# Fitting a minibinder to a DUF6265 domain-containing protein

A surface that mixes nonpolar and charged groups poses a double problem: a binder must cover the first without stranding the second away from water or a partner. The site on this target, a DUF6265 domain-containing protein from Hyphomonadaceae, was such a surface, with strands rich in valine and phenylalanine alongside lysine, arginine and aspartate.

Target sequence: MIRLTLCLLAFGACSTATHAEEADPNRLDWLTGCWQGDDGMTREVWSGSEDGYYFGYSVVLKDGHAVFFEQMRIDPAPLPVFNAYPRGNGPSAFPATSLSDARITFANPEHDFPQKIEYWREGDSLRALISKMDGSSPGAFNYTPCTDP

Starting minibinder, 75 residues: QKREYSILSMSAFVKFKRFNMAFNAAKKAGDVEGIRRVFRELRAEIAAAGDPLEREELEEILEMLEDDFGEAEAQ

Backbone model:
Amino acid sequence: MIRLTLCLLAFGACSTATHAEEADPNRLDWLTGCWQGDDGMTREVWSGSEDGYYFGYSVVLKDGHAVFFEQMRIDPAPLPVFNAYPRGNGPSAFPATSLSDARITFANPEHDFPQKIEYWREGDSLRALISKMDGSSPGAFNYTPCTDP
Amino acid sequence: QKREYSILSMSAFVKFKRFNMAFNAAKKAGDVEGIRRVFRELRAEIAAAGDPLEREELEEILEMLEDDFGEAEAQ
Repeated sequence: MIRLTLCLLAFGACSTATHAEEADPNRLDWLTGCWQGDDGMTREVWSGSEDGYYFGYSVVLKDGHAVFFEQMRIDPAPLPVFNAYPRGNGPSAFPATSLSDARITFANPEHDFPQKIEYWREGDSLRALISKMDGSSPGAFNYTPCTDP
Repeated sequence: QKREYSILSMSAFVKFKRFNMAFNAAKKAGDVEGIRRVFRELRAEIAAAGDPLEREELEEILEMLEDDFGEAEAQ
């Protein structure tokens, strides 16, 4: 009678630990501030970074009366996620598809509208563009820093 | 007496922004045909809208701009 001793080939790869790359918590600081639209009606505000989270809102006033508003939150990891709350309803989530120096694109092809949200800086200006994935039905926003209280 | 504006959907807001900017630019320039063109285009979009909710929001945008224009003429 032969008793088989189980021979386990257990090689621990002591160096196989994988470290997730930590995102810079300040990578979207170029978005931060109070932004006044060139339409004379739109204000968009972004908080400074809170551990890589950014909080914002947008309000549109015609003759002192709100005709649109939205709250927003950008989550940090590992690529940013834009969370939209139009009229307080949501979130609709838009993961980043690209991020470069002072430019970011968020997209959700499953959303009705918008499907794509882009932000970038041009000097002291902030630009934003919302659209469908193919760039159709565009909404462009041209912002400068707020000048009022 | 006081106007009450609805809070627009995102898609209606983008259209409102476009029409309102064109309207105000035409007003500032004294461009009467430009103002008429804005109203004509907006009415055409209302007529072409298949979705009742979209049509309702476009009609509210038209009302906002008509009220704004009526007040400007009264001054």

All structures and outcomes below were computed, and none was measured in an assay. Each trial mutated the baseline, meaning the best design so far, and was compared with it. Residues belong to the binder unless assigned to the target.

## Trial 1: phenylalanine in place of Leu8, glutamate in place of Asp68

Predicted binding showed a gain over the starting design. In the N-terminal loop, Phe8 kept the backbone hydrogen bond to target Val67 and added packing against it. On helix 3, Glu68 retained the salt bridge to target Lys62, while Met64 shifted from target Val67 to that lysine. The ring may have covered the valine better, though neither mutation was tested alone. Both were kept.

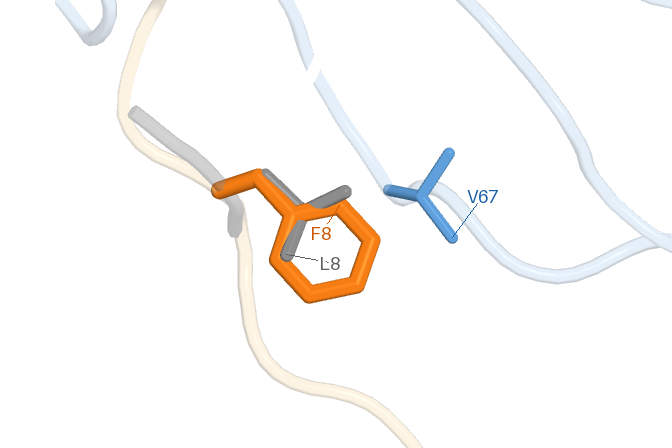
Phenylalanine in place of Leu8 beside target Val67, with the old side chain gray, the new one orange and the target blue. These views use one predicted model apiece and draw its polar contacts as dashes; the description keeps to bonds found in a majority of the models.

## Trial 2: proline in place of Glu4, lysine in place of Met21, glutamine in place of Glu57

The modelled interaction benefited. None of the new residues touched the target consistently, although Met10 on helix 1 gained packing against target Pro114. The contacts offered no clear explanation. All three mutations were carried forward.

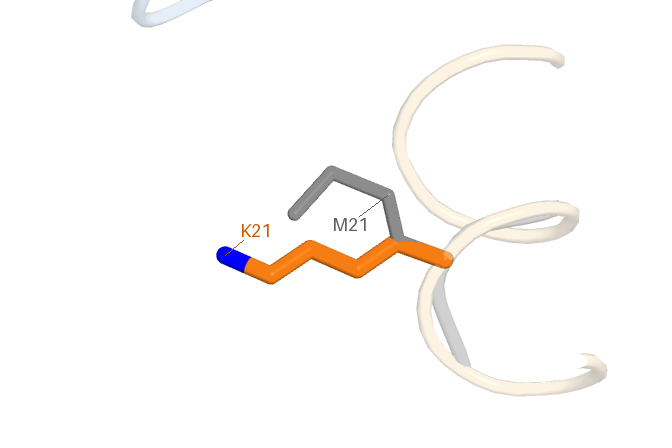
Lysine in place of Met21, with no target residue near enough to draw.

## Trial 3: arginine in place of Lys2, leucine in place of Tyr5, tyrosine in place of Met64

This combination was predicted to lose by a wide margin and was discarded. Tyr5 had rested against target Lys62, His65 and Val67, whereas leucine reached only the valine. Tyr64 added a hydrogen bond to target Asp63, but Asn20 lost one to target Lys62. No single cause could be assigned.

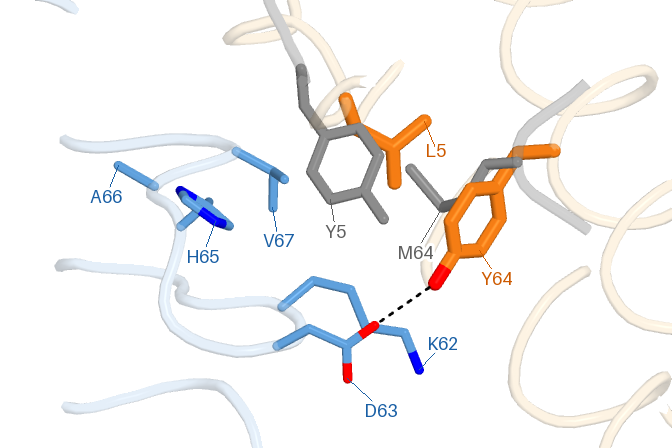
Leucine in place of Tyr5 and tyrosine in place of Met64, near target Lys62, Asp63, His65 and Val67.

## Trial 4: alanine in place of both Ile7 and Phe13

Computed binding fell far below the baseline, which stood. Ile7 had contacted target Ala66 through Phe69 and Arg87, and Phe13 had covered target Val60, Phe68 and Phe141. The alanines preserved little of this, and the binder shifted. Methyl groups were probably too small to fill these spaces.

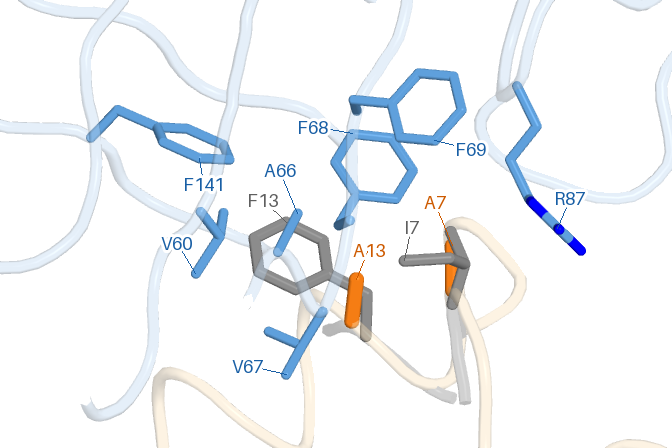
Alanine in place of Ile7 and Phe13, near target Val60, Phe68, Phe69, Arg87 and Phe141.

## Trial 5: tyrosine in place of Lys2, glutamate in place of Phe16

The predicted interaction suffered severely, and neither mutation was kept. Phe16 had lain against target Met41, Lys62 and Val67. Glutamate traded that packing for a salt bridge to the lysine, and the binder moved; Tyr2 made no lasting contact. An ion pair apparently could not replace the ring.

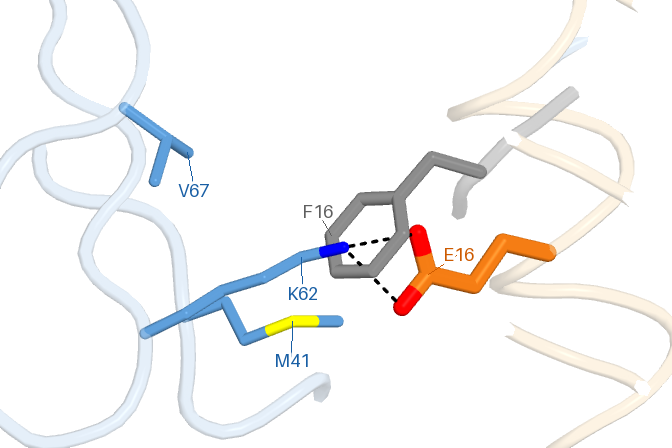
Glutamate in place of Phe16, near target Met41, Lys62 and Val67.

## Trial 6: arginine in place of Pro4, glutamate in place of Phe13, leucine in place of Met64

In the prediction this set was a heavy loser, and it was dropped. The binder could not be placed reliably, so its contacts were unknown. A plausible cause was the cost of burying a carboxylate among target Val60, Phe68 and Phe141.

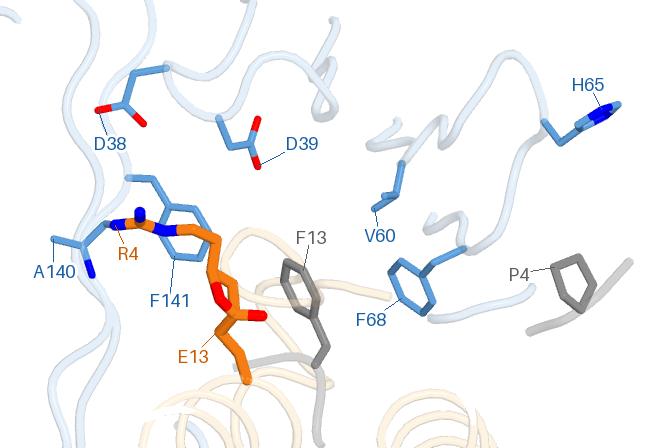
Glutamate in place of Phe13 and arginine in place of Pro4, with target Val60, His65, Phe68 and Phe141.

## Trial 7: isoleucine in place of both Phe13 and Phe16, glutamine in place of Leu53

Modelled binding showed a large loss, leaving the baseline unchanged. Ile13 still met target Val60 and Phe68, but Ile16 lost the ring's contacts, and Gln53 made none that persisted. The shorter, branched side chain at position 16 probably lacked the necessary reach.

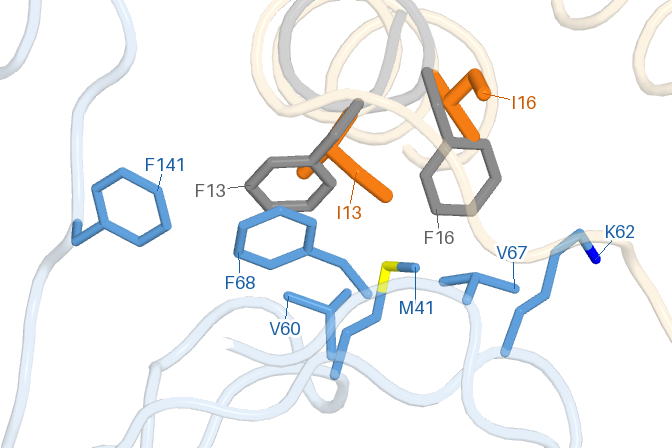
Isoleucine in place of Phe13 and Phe16, near target Met41, Val60, Val67 and Phe68.

## Trial 8: glutamate in place of Phe16, arginine in place of Leu53

The computed interaction suffered greatly, and the pair was rejected. No dependable arrangement of the complex emerged. Losing the Phe16 ring was again a likely cause, although Arg53 might also have repelled target Arg87, which leucine had grazed.

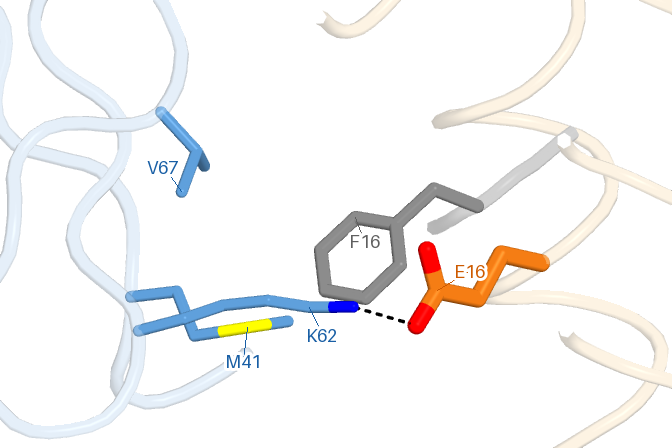
Glutamate in place of Phe16, with target Met41, Lys62 and Val67.

## Trial 9: lysine in place of Tyr5, alanine in place of Phe8

This pair lost heavily in predicted binding and was set aside. Lys5 only brushed target Val67, and Ala8 lost both packing and the backbone hydrogen bond there. Ile7 also lost much of its packing. Because alanine can form the same backbone bond, the larger side chains had probably helped position the loop.

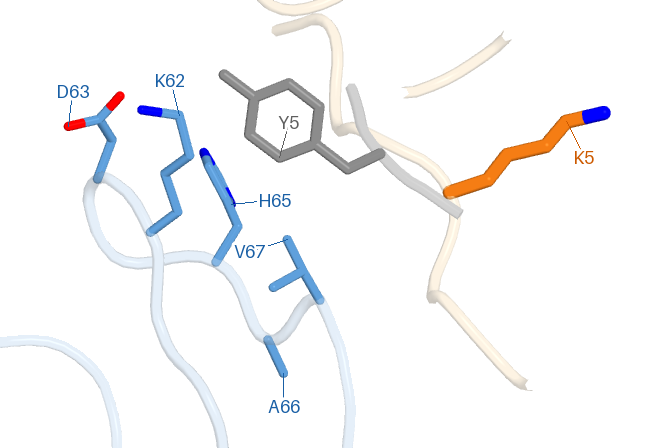
Lysine in place of Tyr5, near target Lys62, His65 and Val67.

## Trial 10: leucine in place of Lys17, glutamate in place of Leu53

Predicted binding improved on the baseline. Leu17 gave up a salt bridge to target Asp39 and a hydrogen bond to the backbone of target Ala140, but stayed against target Phe141. On helix 3, Glu53 formed a salt bridge with target Arg87, to which the Ile7 backbone also gained a hydrogen bond. The new polar contacts may have outweighed the old. Both mutations were kept.

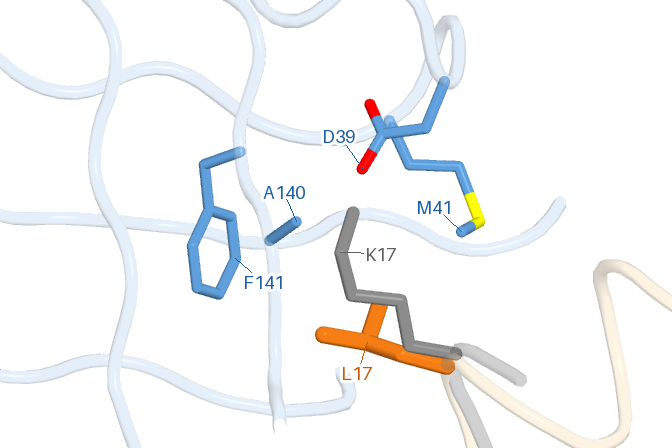
Leucine in place of Lys17, near target Asp39, Ala140 and Phe141.

## Trial 11: glutamate in place of Tyr5, glutamine in place of Phe8, threonine in place of Glu68

The modelled interaction deteriorated sharply, and the baseline stood. The binder's placement was uncertain. Removing two rings from target Val67 and a countercharge from target Lys62 may have withdrawn too much support at once.

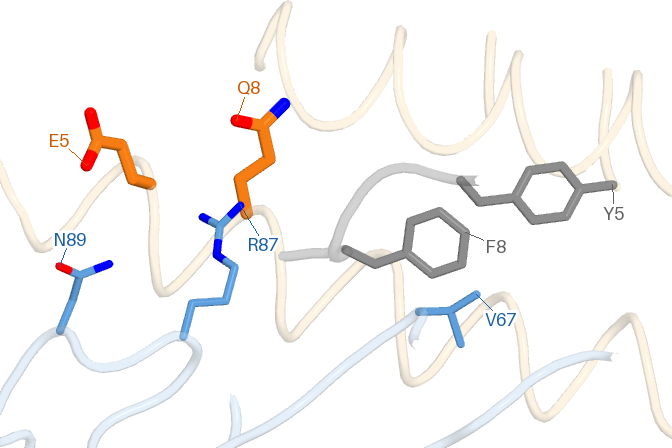
Glutamate in place of Tyr5 and glutamine in place of Phe8, laid onto the earlier pose beside target Val67, Arg87 and Asn89.

## Trial 12: glycine in place of Ser6, leucine in place of Phe13

These mutations were about neutral for predicted binding and were not adopted. Position 6 remained peripheral. Leu13 kept target Val60 and Phe68 but lost target Phe141, while Val14 gained contact with target Gly139. Position 13 apparently did not require a ring.

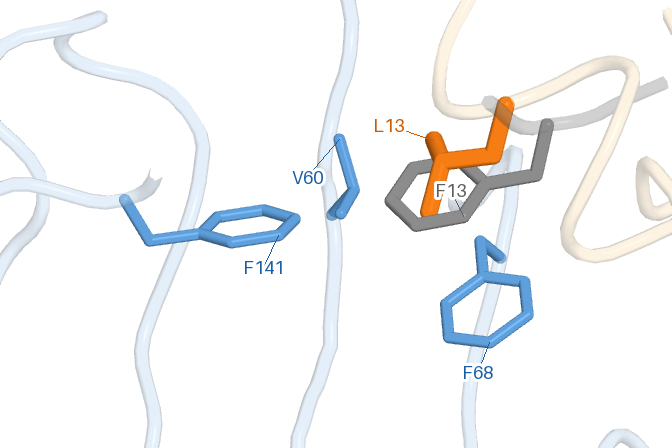
Leucine in place of Phe13, near target Val60, Phe68 and Phe141.

## Trial 13: leucine in place of Phe13, glutamate in place of Asn24, leucine in place of Phe39

Computed binding showed a gain. Leu13 behaved as before, and Leu39 on helix 2 lay outside the interface. Unlike asparagine, Glu24 on helix 1 engaged target Lys62, through a salt bridge. That pairing was a plausible contributor, though it was not isolated. All three mutations entered the baseline.

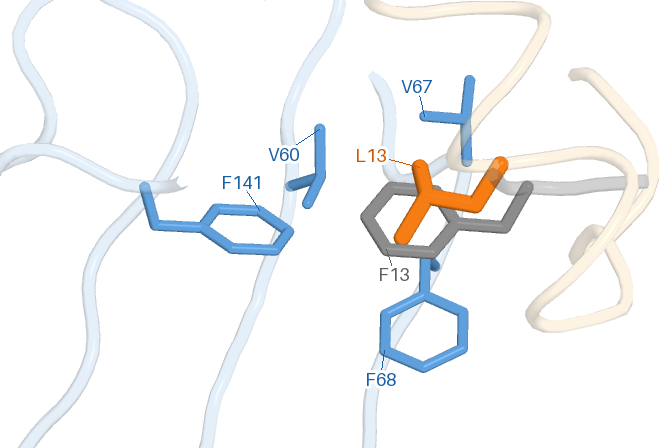
Leucine in place of Phe13, with target Val60, Val67, Phe68 and Phe141.

## Trial 14: glycine in place of Ile7, isoleucine in place of Leu13, aspartate in place of Glu68

The predicted interaction suffered badly, and the set was discarded. Ile13 and Asp68 preserved their predecessors' contacts. Gly7 kept the backbone hydrogen bond to target Arg87 but lost all packing, and Tyr5 disengaged too. This suggested that the Ile7 side chain anchored the loop.

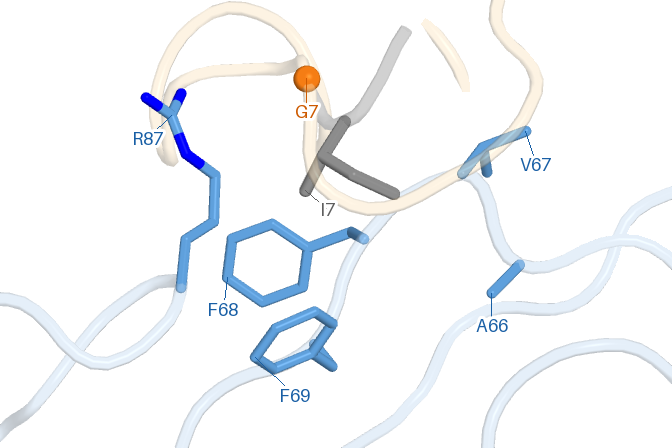
Glycine in place of Ile7, near target Ala66 through Phe69 and Arg87.

## Trial 15: leucine in place of Tyr5, glycine in place of Ser6, tyrosine in place of Met64

The prediction was roughly neutral, so the baseline remained. Leu5 again met only target Val67, Tyr64 hydrogen-bonded to target Asp63, and Gly6 stayed marginal. The loss in trial 3 therefore probably depended on Arg2 or on other differences in the surrounding sequence.

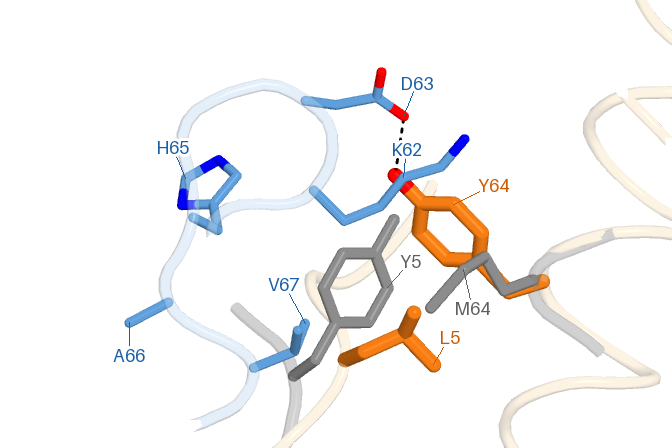
Leucine in place of Tyr5 and tyrosine in place of Met64, with target Lys62, Asp63 and Val67.

## Trial 16: leucine in place of Tyr5, glutamine in place of Glu66

Modelled binding was near parity with the baseline, and neither mutation was kept. Position 66 had no stable target contact before or after. Leu5 gave up target Lys62 and His65 but retained target Val67, suggesting that the first two contacts were dispensable.

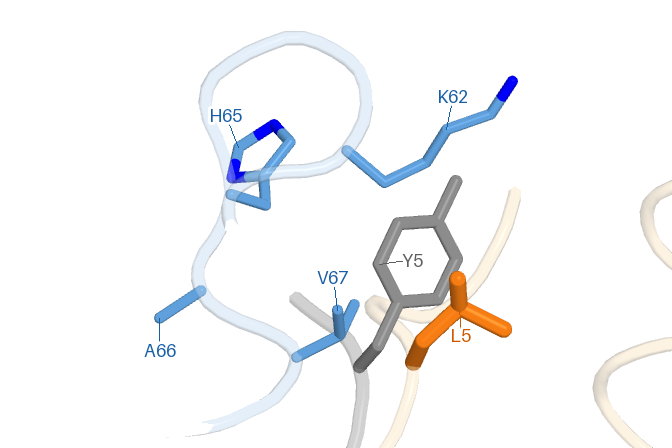
Leucine in place of Tyr5, near target Lys62, His65 and Val67.

## Trial 17: phenylalanine in place of Tyr5, isoleucine in place of Phe8, tyrosine in place of Phe16

This variant was predicted to lose heavily and was rejected. Phe5 held only target Val67, and Tyr16 only target Met41. The backbone hydrogen bond to target Val67 passed from position 8 to Ile7, which lost much of its packing. The loop seemed to have slipped by one residue, despite chemically modest mutations.

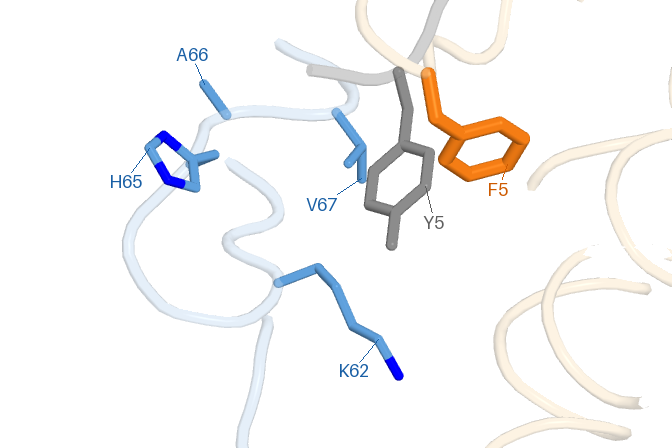
Phenylalanine in place of Tyr5, near target Lys62, His65 and Val67.

## Trial 18: leucine in place of Tyr5, alanine in place of Glu56

The computed interaction was essentially unaffected, and the baseline was retained. Neither residue at position 56 engaged the target steadily. Leu5 once more rested on target Val67 alone, which appeared sufficient.

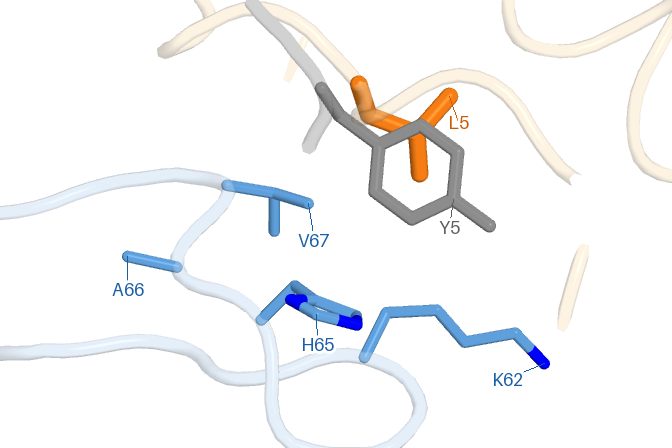
Leucine in place of Tyr5, with target Lys62, His65, Ala66 and Val67.

## Trial 19: tyrosine in place of Phe8, phenylalanine in place of Glu53, aspartate in place of Glu68

Predicted binding showed a loss, and the mutations were dropped. Tyr8 maintained the contacts with target Val67, but Phe53 could not form the salt bridge to target Arg87, and Asp68 lost the one to target Lys62. The missing ion pairs were the likelier cause, although aspartate had reached that lysine in other designs.

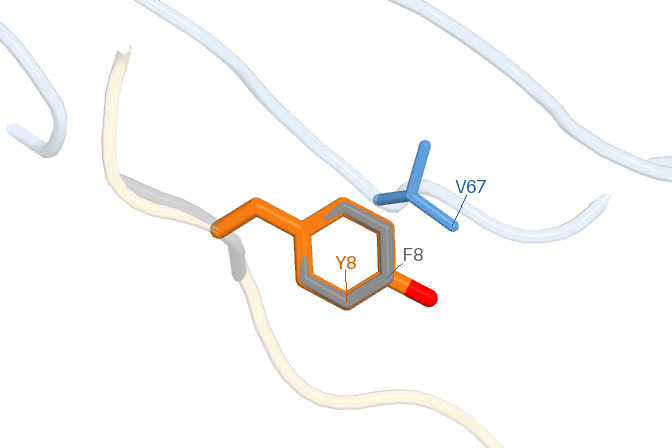
Tyrosine in place of Phe8, beside target Val67.

## The final design and what the target wants

The best design came from trial 13 and combined the mutations of trials 1, 2, 10 and 13. It was predicted to bind far better than the starting design, with a confidently modelled interface.

Final sequence: QKRPYSIFSMSALVKFLRFNKAFEAAKKAGDVEGIRRVLRELRAEIAAAGDPEEREQLEEILEMLEDEFGEAEAQ

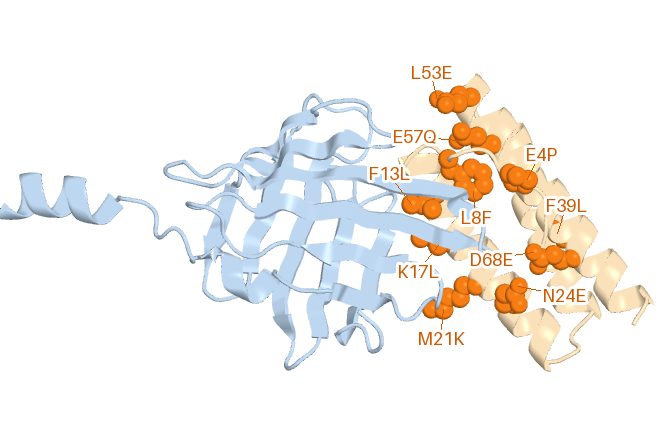
The final complex, with the target pale blue, the binder pale orange and side chains that differ from the start as orange spheres.

The predictions favored a nonpolar center built from two parts. In the loop, Ile7 lay along target Ala66 through Phe69, and Phe8 held target Val67 through both ring and backbone. On helix 1, Met10, Leu13, Val14, Phe16 and Leu17 covered the hydrophobic patch. Phenylalanine was preferred at position 16, whereas position 13 accepted phenylalanine or leucine, and position 5 accepted tyrosine or, in the final background, leucine.

Around this center, the predictions favored acids facing the target's bases: Glu24 and Glu68 toward target Lys62, and Glu53 toward target Arg87. They disfavored variants with very small residues at positions 7, 8 or 13, charges at 13 or 16, or isoleucine at 8, 13 or 16. Because every trial combined mutations, these preferences remain inferences.